Researcher: The target is a DUF6894 domain-containing protein from Bradyrhizobium: MAIYYFDLRDGDEIVPDEEGVELRDLLAVQEEAARALAGLSWDSVQNFKGAQSHRMSIEVRDTHGPVMQVRFVFDITRWQ

The starting nanobody is: QVQLQESGGGLVQAGGSLRLSCAASGRTFRLYNMGWFRQAPGKEREFVATVGWFGGRTVYADFVKGRFTLSRDNAKNMVYLQMNSLKPEDTAVYYCGASSSPRNVTPPESYKYWGQGTQVTVSS

Predicted structure:
């Protein structure tokens, strides 16, 4: 068990996770990051109003530094 | 940093309705889970409803499900709690909170930013 912090990035804006969560291993960390990003990406698509690209990520760190990053990139090209 | 301000509280008869509003400051508002909590005198602050990032998944406490509706407007930095069919036991100070927790959005401990509260009083 170790504590991991899940910072949320949307373009240039970041909200640091100041609480953290204890997780068993890196597989559990990966599953949490992916689940959170999938939910966030769905919400982003639901509210989309014609932006051409959208980049979001969950940036995971522990007490020693960066651990992993899970990224969503959403690009729209309109030909009409 | 986010600053929160509640409004819309007041005195209402049982069966009536109120709409609470929470105004938030900051460019990162859409990246926070937003919640409503309430606290009656001498009791601990208890979970009422929460809505996830960008107006995502909404969770309601069992005692208010079906009567209250939570929504958020990211363009206006607002969160709303529509309260219908109010009961005297709904009397409390209602607080708006903001959390960046990835998992637990119902415990008050997961919320770092709070408003000052708005009083709701339901008379029988």
């Amino acid at each position: 068990m170790a504590i991991y912090y899940f910072d949320l990035r949307d373009g240039d804006e970041i909200v640091p996770d100041e609480e953290g969560v204890e997780l068993r291993d890196l597989l559990a960390v990966q599953e949490e990051a992916a689940r959170a990003l999938a939910g966030l990406s769905w919400d982003s698509v639901q509210n989309f109003k014609g932006a051409q690209s959208h980049r979001m990520s969950i940036e995971v760190r522990d007490t020693h530094g960066p651990v992993m990053q899970v990224r969503f990139v959403f690009d729209i090209t309109r030909w009409q | 940093q986010v600053q929160l301000q509640e409004s819309g509280g007041g005195l209402v008869q049982a069966g009536g309705s109120l709409r609470l509003s929470c105004a938030a400051s900051g460019r990162t508002f859409r990246l926070y889970n937003m919640g409503w909590f309430r606290q009656a005198p001498g009791k601990e602050r208890e979970f009422v409803a929460t809505v996830g990032w960008f107006g995502g998944r909404t969770v309601y406490a069992d005692f208010v499900k079906g009567r209250f509706t939570l929504s958020r407007d990211n363009a206006k930095n607002m969160v709303y709690l529509q309260m219908n069919s109010l009961k005297p036991e709904d009397t409390a100070v209602y607080y708006c909170g903001a959390s960046s927790s990835p998992r637990n959005v119902t415990p008050p401990e997961s919320y770092k930013y709070w408003g000052q509260g708005t009083q709701v009083t339901v008379s029988s």

Where do they meet?

Modeller: With each chain numbered sequentially, CDR1 lies against target strand residues Leu8, Asp10, Glu13 and Val15. CDR2 meets the helical surface around Leu40 and Asp43, while CDR3 reaches Phe6, Glu32 and the acidic loop holding Glu18 and Glu19. All structures and binding effects here are computed, not measured, and may be mistaken.

Researcher: Binder Arg30 forms salt bridges with target Asp10 and Glu13. What does Arg30His do?

Modeller: Predicted affinity is about unchanged, so the starting design remains the current lead. Histidine trades both bridges for a hydrogen bond to Asp10, suggesting that positive charge is dispensable here.

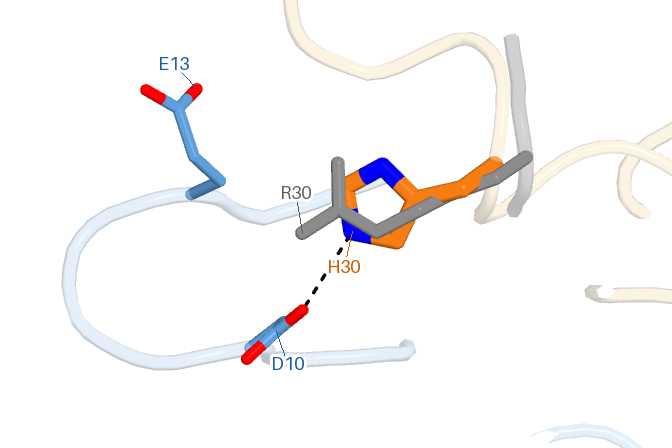
Arg30His is shown beside target Asp10 and Glu13, with the old side chain gray, the new one orange and target residues blue. Throughout, dashed lines are the polar contacts of just the one model drawn; the discussion ignores those that don't recur across predictions.

Researcher: And Arg30Tyr, replacing the same bridges?

Modeller: Computed binding goes up, and this variant becomes the current lead. Tyrosine both hydrogen-bonds to target Asp10 and rests against it, which may explain the gain. Binder Arg27 also picks up contact with target Glu13.

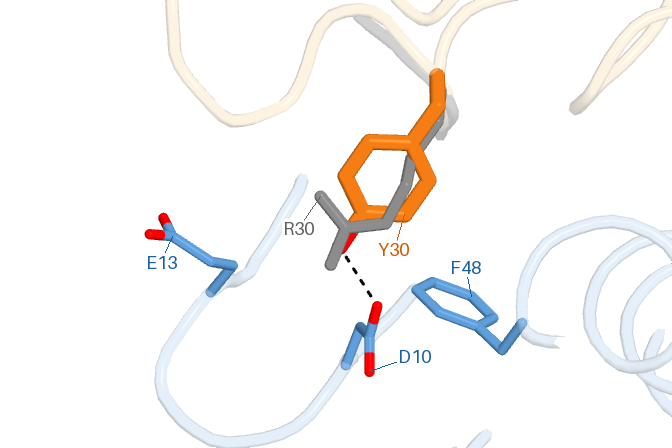
Arg30Tyr appears with target Asp10, Glu13 and Phe48.

Researcher: In CDR3, Arg103 touches target Val21 and pairs with Glu32. What about Arg103Phe?

Modeller: Computed binding holds about level, so arginine stays. The ring contacts target Phe6, Val21 and Glu32, perhaps offsetting the lost salt bridge.

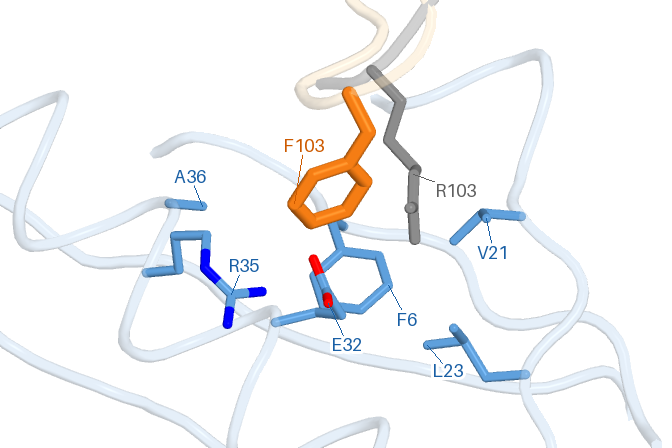
Arg103Phe is drawn with target Phe6, Val21 and Glu32.

Researcher: Its neighbor Pro102 sits against target Phe6 and Asp17. How does Pro102Ile fare?

Modeller: Predicted affinity increases greatly, and Ile102 joins Tyr30 in the current lead. It contacts target Phe6, Glu32 and Ala36, with a backbone hydrogen bond to Arg35. The branched hydrophobic side chain probably fills the space between strand and helix better. Elsewhere, binder Trp53 gains a hydrogen bond to target Asp43, and binder Tyr113 reaches target Glu18.

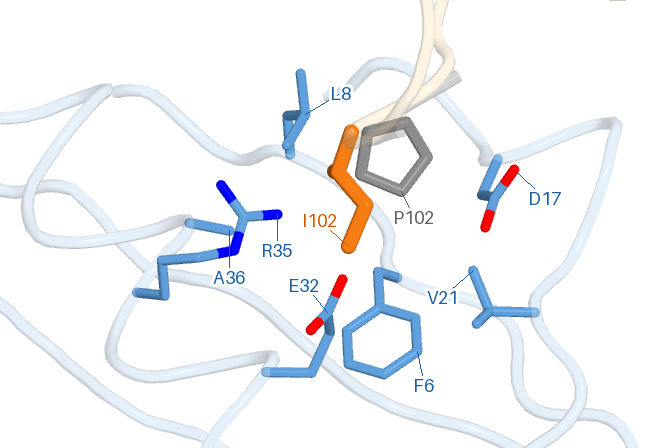
Pro102Ile is shown among target Phe6, Glu32, Arg35 and Ala36.

Researcher: Gly56 in CDR2 only grazes target Asp43. What happens with Gly56Tyr?

Modeller: It is computed to be strongly unfavorable. Tyrosine finds no lasting partner, and binder Trp53 loses its hold on Asp43. The bulk may disturb the loop.

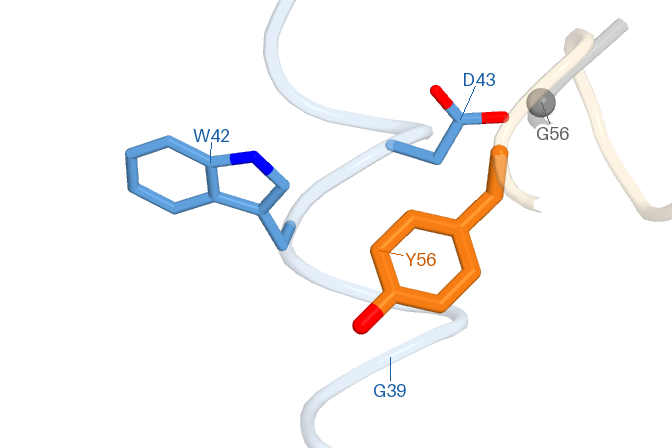
Gly56Tyr appears with target Gly39, Trp42 and Asp43.

Researcher: And Gly56Glu at that spot?

Modeller: Predicted affinity decreases. Glutamate touches target Asp43 and Gln46, and binder Arg57 gains a salt bridge to Asp43, but the hydrogen bonds from binder Trp53 and Ile102 disappear. The loop may need glycine's small size or flexibility more than extra contacts.

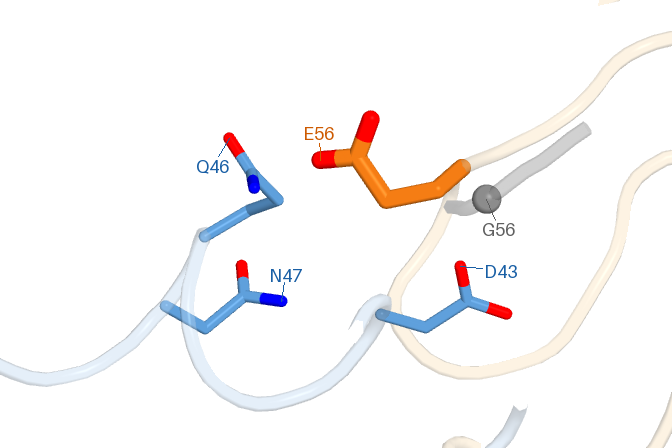
Gly56Glu is drawn beside target Asp43, Gln46 and Asn47.

Researcher: Binder Ile102 lies against target Phe6, Glu32 and Ala36. What does Ile102Arg give?

Modeller: Computed binding goes down sharply. Arginine retains only Ala36 and makes no salt bridge with Glu32. A long, charged side chain seems poorly suited to this largely nonpolar spot.

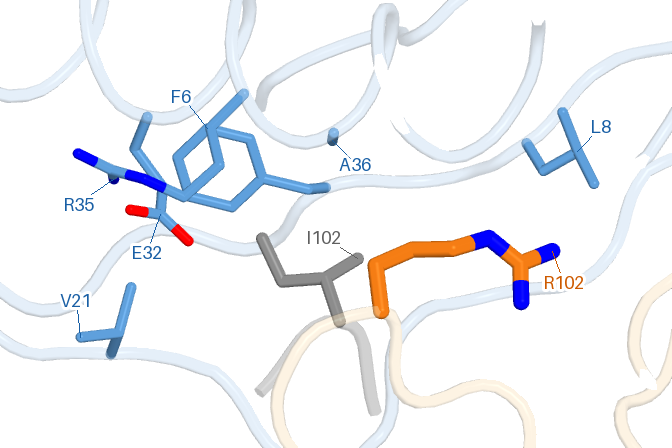
Ile102Arg is shown with target Phe6, Glu32 and Ala36.

Researcher: Back at the binder glycine that brushes target Asp43, what about Gly56Asp?

Modeller: That substitution is computed to be unfavorable. It puts a negative charge near Asp43, which again loses contact with binder Trp53. Repulsion may contribute, but uncharged tyrosine fares worse still, so losing glycine is the likelier shared problem.

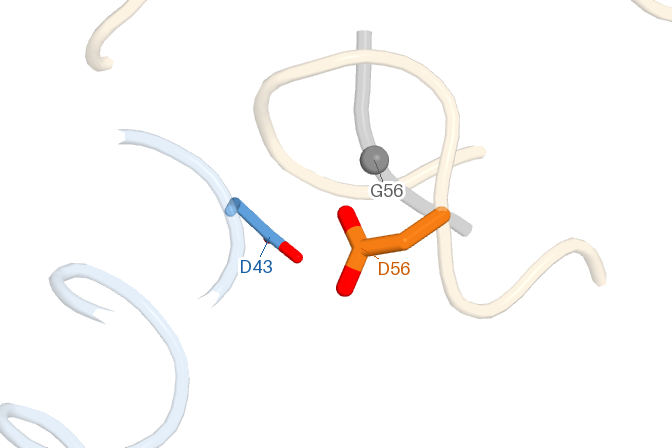
Gly56Asp appears beside target Asp43.

Researcher: Binder Arg103 still touches target Val21 and bridges to Glu32. And Arg103Leu?

Modeller: Predicted affinity decreases. Leucine touches both but cannot pair charges, and binder Ile102 loses contact with Glu32. Unlike phenylalanine in the earlier background, it does not reach target Phe6, so it may offer too little compensation.

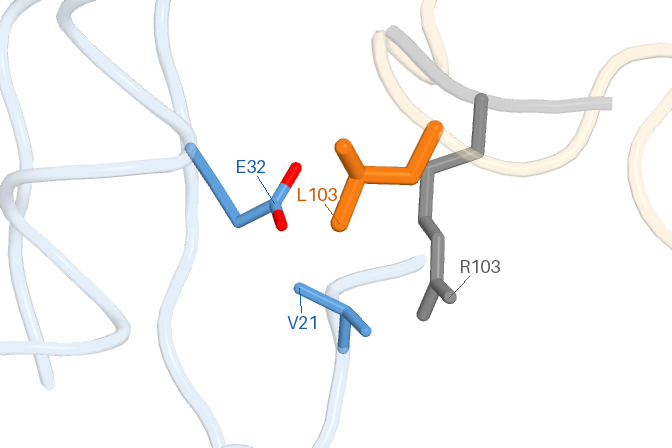
Arg103Leu is drawn with target Val21 and Glu32.

Researcher: Phe54 in CDR2 lies along target Leu40, Asp43, Ser44 and Asn47. What follows from Phe54Leu?

Modeller: Computed binding goes down. Leucine gains target Phe48 and Met56 and a backbone hydrogen bond to Asn47, but leaves Leu40, while binder Trp53 and Ile102 lose their hydrogen bonds. The flat ring may seat the loop better on the helix.

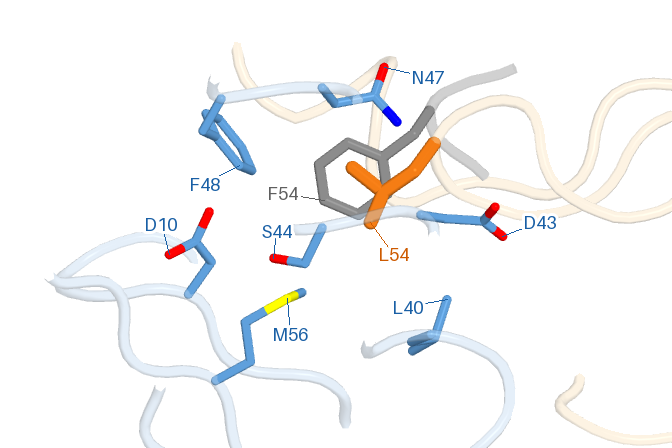
Phe54Leu is shown among target Leu40, Asp43, Asn47, Phe48 and Met56.

Researcher: Binder Tyr30 leans on target Asp10 and hydrogen-bonds to it. What about Tyr30Phe?

Modeller: Predicted affinity decreases steeply. The variant cannot be placed reliably on the target, so its contacts are uncertain. Arginine, histidine and tyrosine can all donate a hydrogen bond to Asp10, whereas phenylalanine cannot, which suggests a donor matters here.

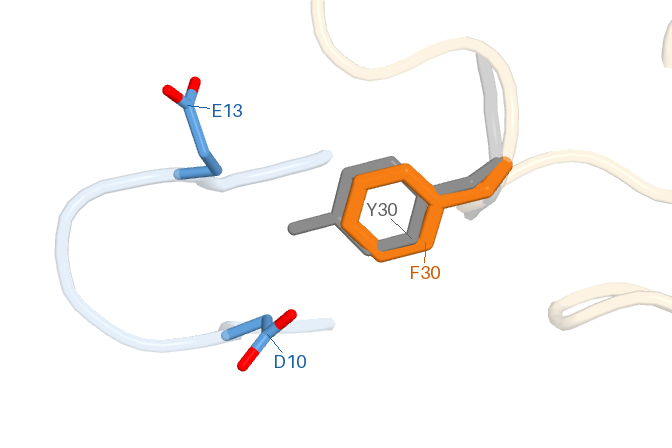
Tyr30Phe is laid onto the earlier design's pose, beside target Asp10 and Glu13.

Researcher: How does Ile102Leu compare, where the binder's isoleucine meets target Phe6, Glu32, Arg35 and Ala36?

Modeller: It is computed to be unfavorable. Leucine keeps Phe6 and Ala36 but loses Glu32 and the backbone bond to Arg35. Since the two are isomers, the position of the branch probably matters as well as hydrophobicity.

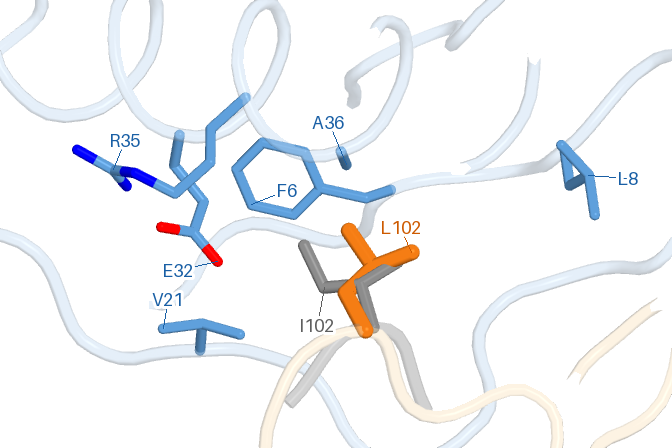
Ile102Leu appears with target Phe6, Glu32, Arg35 and Ala36.

Researcher: Pro108 in CDR3 has no persistent target contact. What does Pro108Glu do?

Modeller: Computed binding hardly moves, and proline stays. Glutamate finds no partner either. Binder Trp53 loses target Asp43 here too, so that loss alone is unlikely to explain the earlier declines.

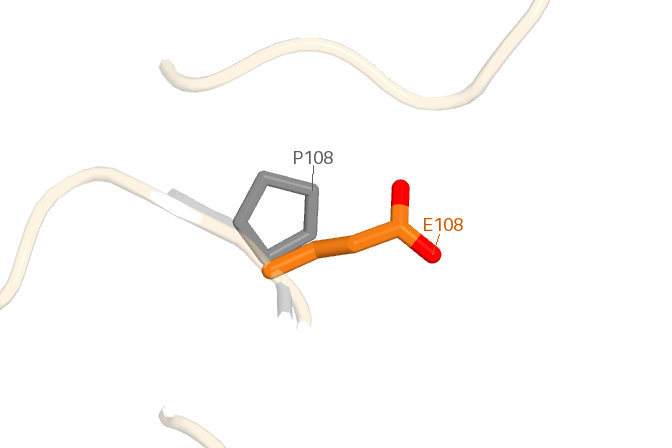
Pro108Glu is shown with no target residue close enough to draw.

Researcher: Binder Trp53 itself touches target Leu8 and Leu40 and hydrogen-bonds to Asp43. What about Trp53Pro?

Modeller: It is computed to be favorable and enters the current lead. Proline keeps only Leu40, while binder Leu31 regains target Leu8. Binder Phe54 leaves Leu40, and Ile102 loses its backbone bond. These contacts do not explain the gain, though proline might stiffen CDR2 in a useful shape.

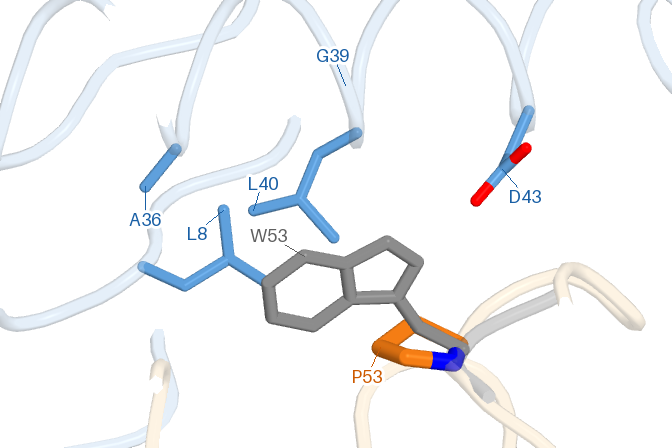
Trp53Pro is drawn with target Leu8, Leu40 and Asp43.

Researcher: Ser101 in CDR3 hydrogen-bonds to target Glu19. And Ser101His?

Modeller: Predicted affinity stays about the same, so serine is kept. Histidine bonds to target Asp17 and touches Glu19 and Gly20, while binder Ser100 loses its bond to the backbone of target Glu18. It looks like an even trade.

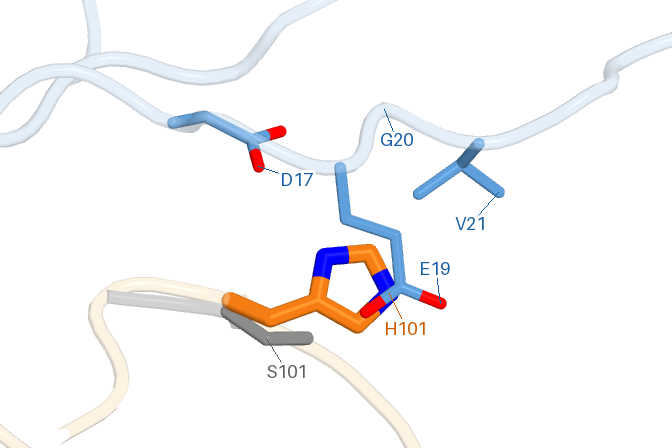
Ser101His appears beside target Asp17, Glu19 and Gly20.

Researcher: Gly52 in CDR2 makes no stable contact with the target. How does Gly52Asp fare?

Modeller: Computed binding goes down. The new carboxylate sits near target Asp43, and the like charges probably repel.

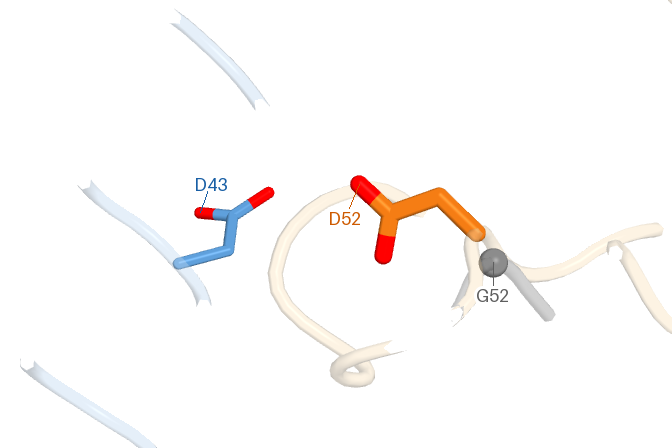
Gly52Asp is shown near target Asp43.

Researcher: Leu31 in CDR1 rests on target Leu8, Asp10, Glu13 and Val15. What happens with Leu31Phe?

Modeller: Predicted affinity decreases greatly. The nanobody adopts a different pose, with the ring against target Phe6, Ala36, Leu40 and Ile58. Phenylalanine may be too large for leucine's place on the strands.

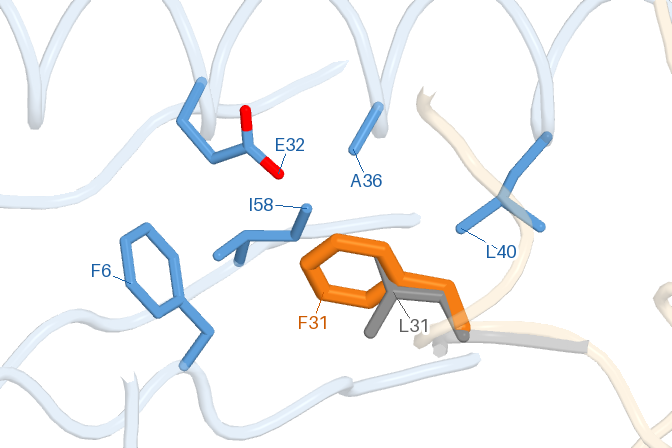
Leu31Phe is shown with the old binder laid onto the new pose, among target Phe6, Ala36, Leu40 and Ile58.

Researcher: Which design is best overall?

Modeller: The one combining Arg30Tyr, Trp53Pro and Pro102Ile. Its predicted affinity is far above the start's, and its interface is modelled with confidence.

Its sequence is: QVQLQESGGGLVQAGGSLRLSCAASGRTFYLYNMGWFRQAPGKEREFVATVGPFGGRTVYADFVKGRFTLSRDNAKNMVYLQMNSLKPEDTAVYYCGASSSIRNVTPPESYKYWGQGTQVTVSS

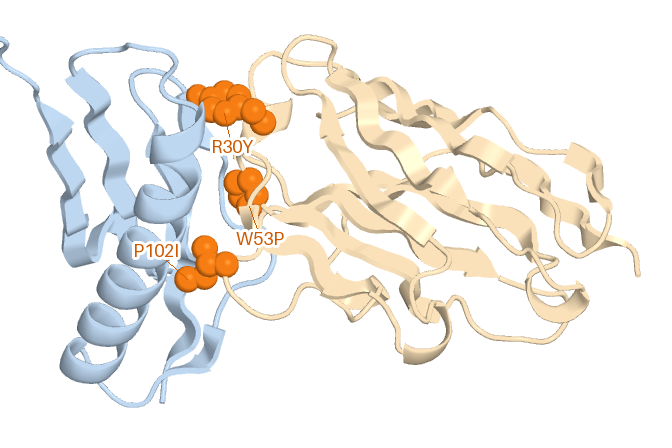
The whole final complex shows the target in pale blue and the binder in pale orange, with side chains that differ from the start as orange spheres.

Researcher: So what does this target want from a binder?

Modeller: In CDR1, the predictions favor tyrosine at 30, donating a hydrogen bond to target Asp10, and leucine at 31 on the strands. In CDR2, they favor proline at 53 and phenylalanine at 54 against the helix, with glycines at 52 and 56. In CDR3, they favor isoleucine at 102 between target Phe6 and Ala36, and arginine at 103 paired with target Glu32, though phenylalanine there is comparable in an earlier background. Serine or histidine at 101 can hydrogen-bond to the target's acidic loop.

They disfavor acidic side chains near target Asp43 and, on the binder, bulk at 31 or 56, loss of the donor at 30, arginine at 102, and leucine at 54, 102 or 103.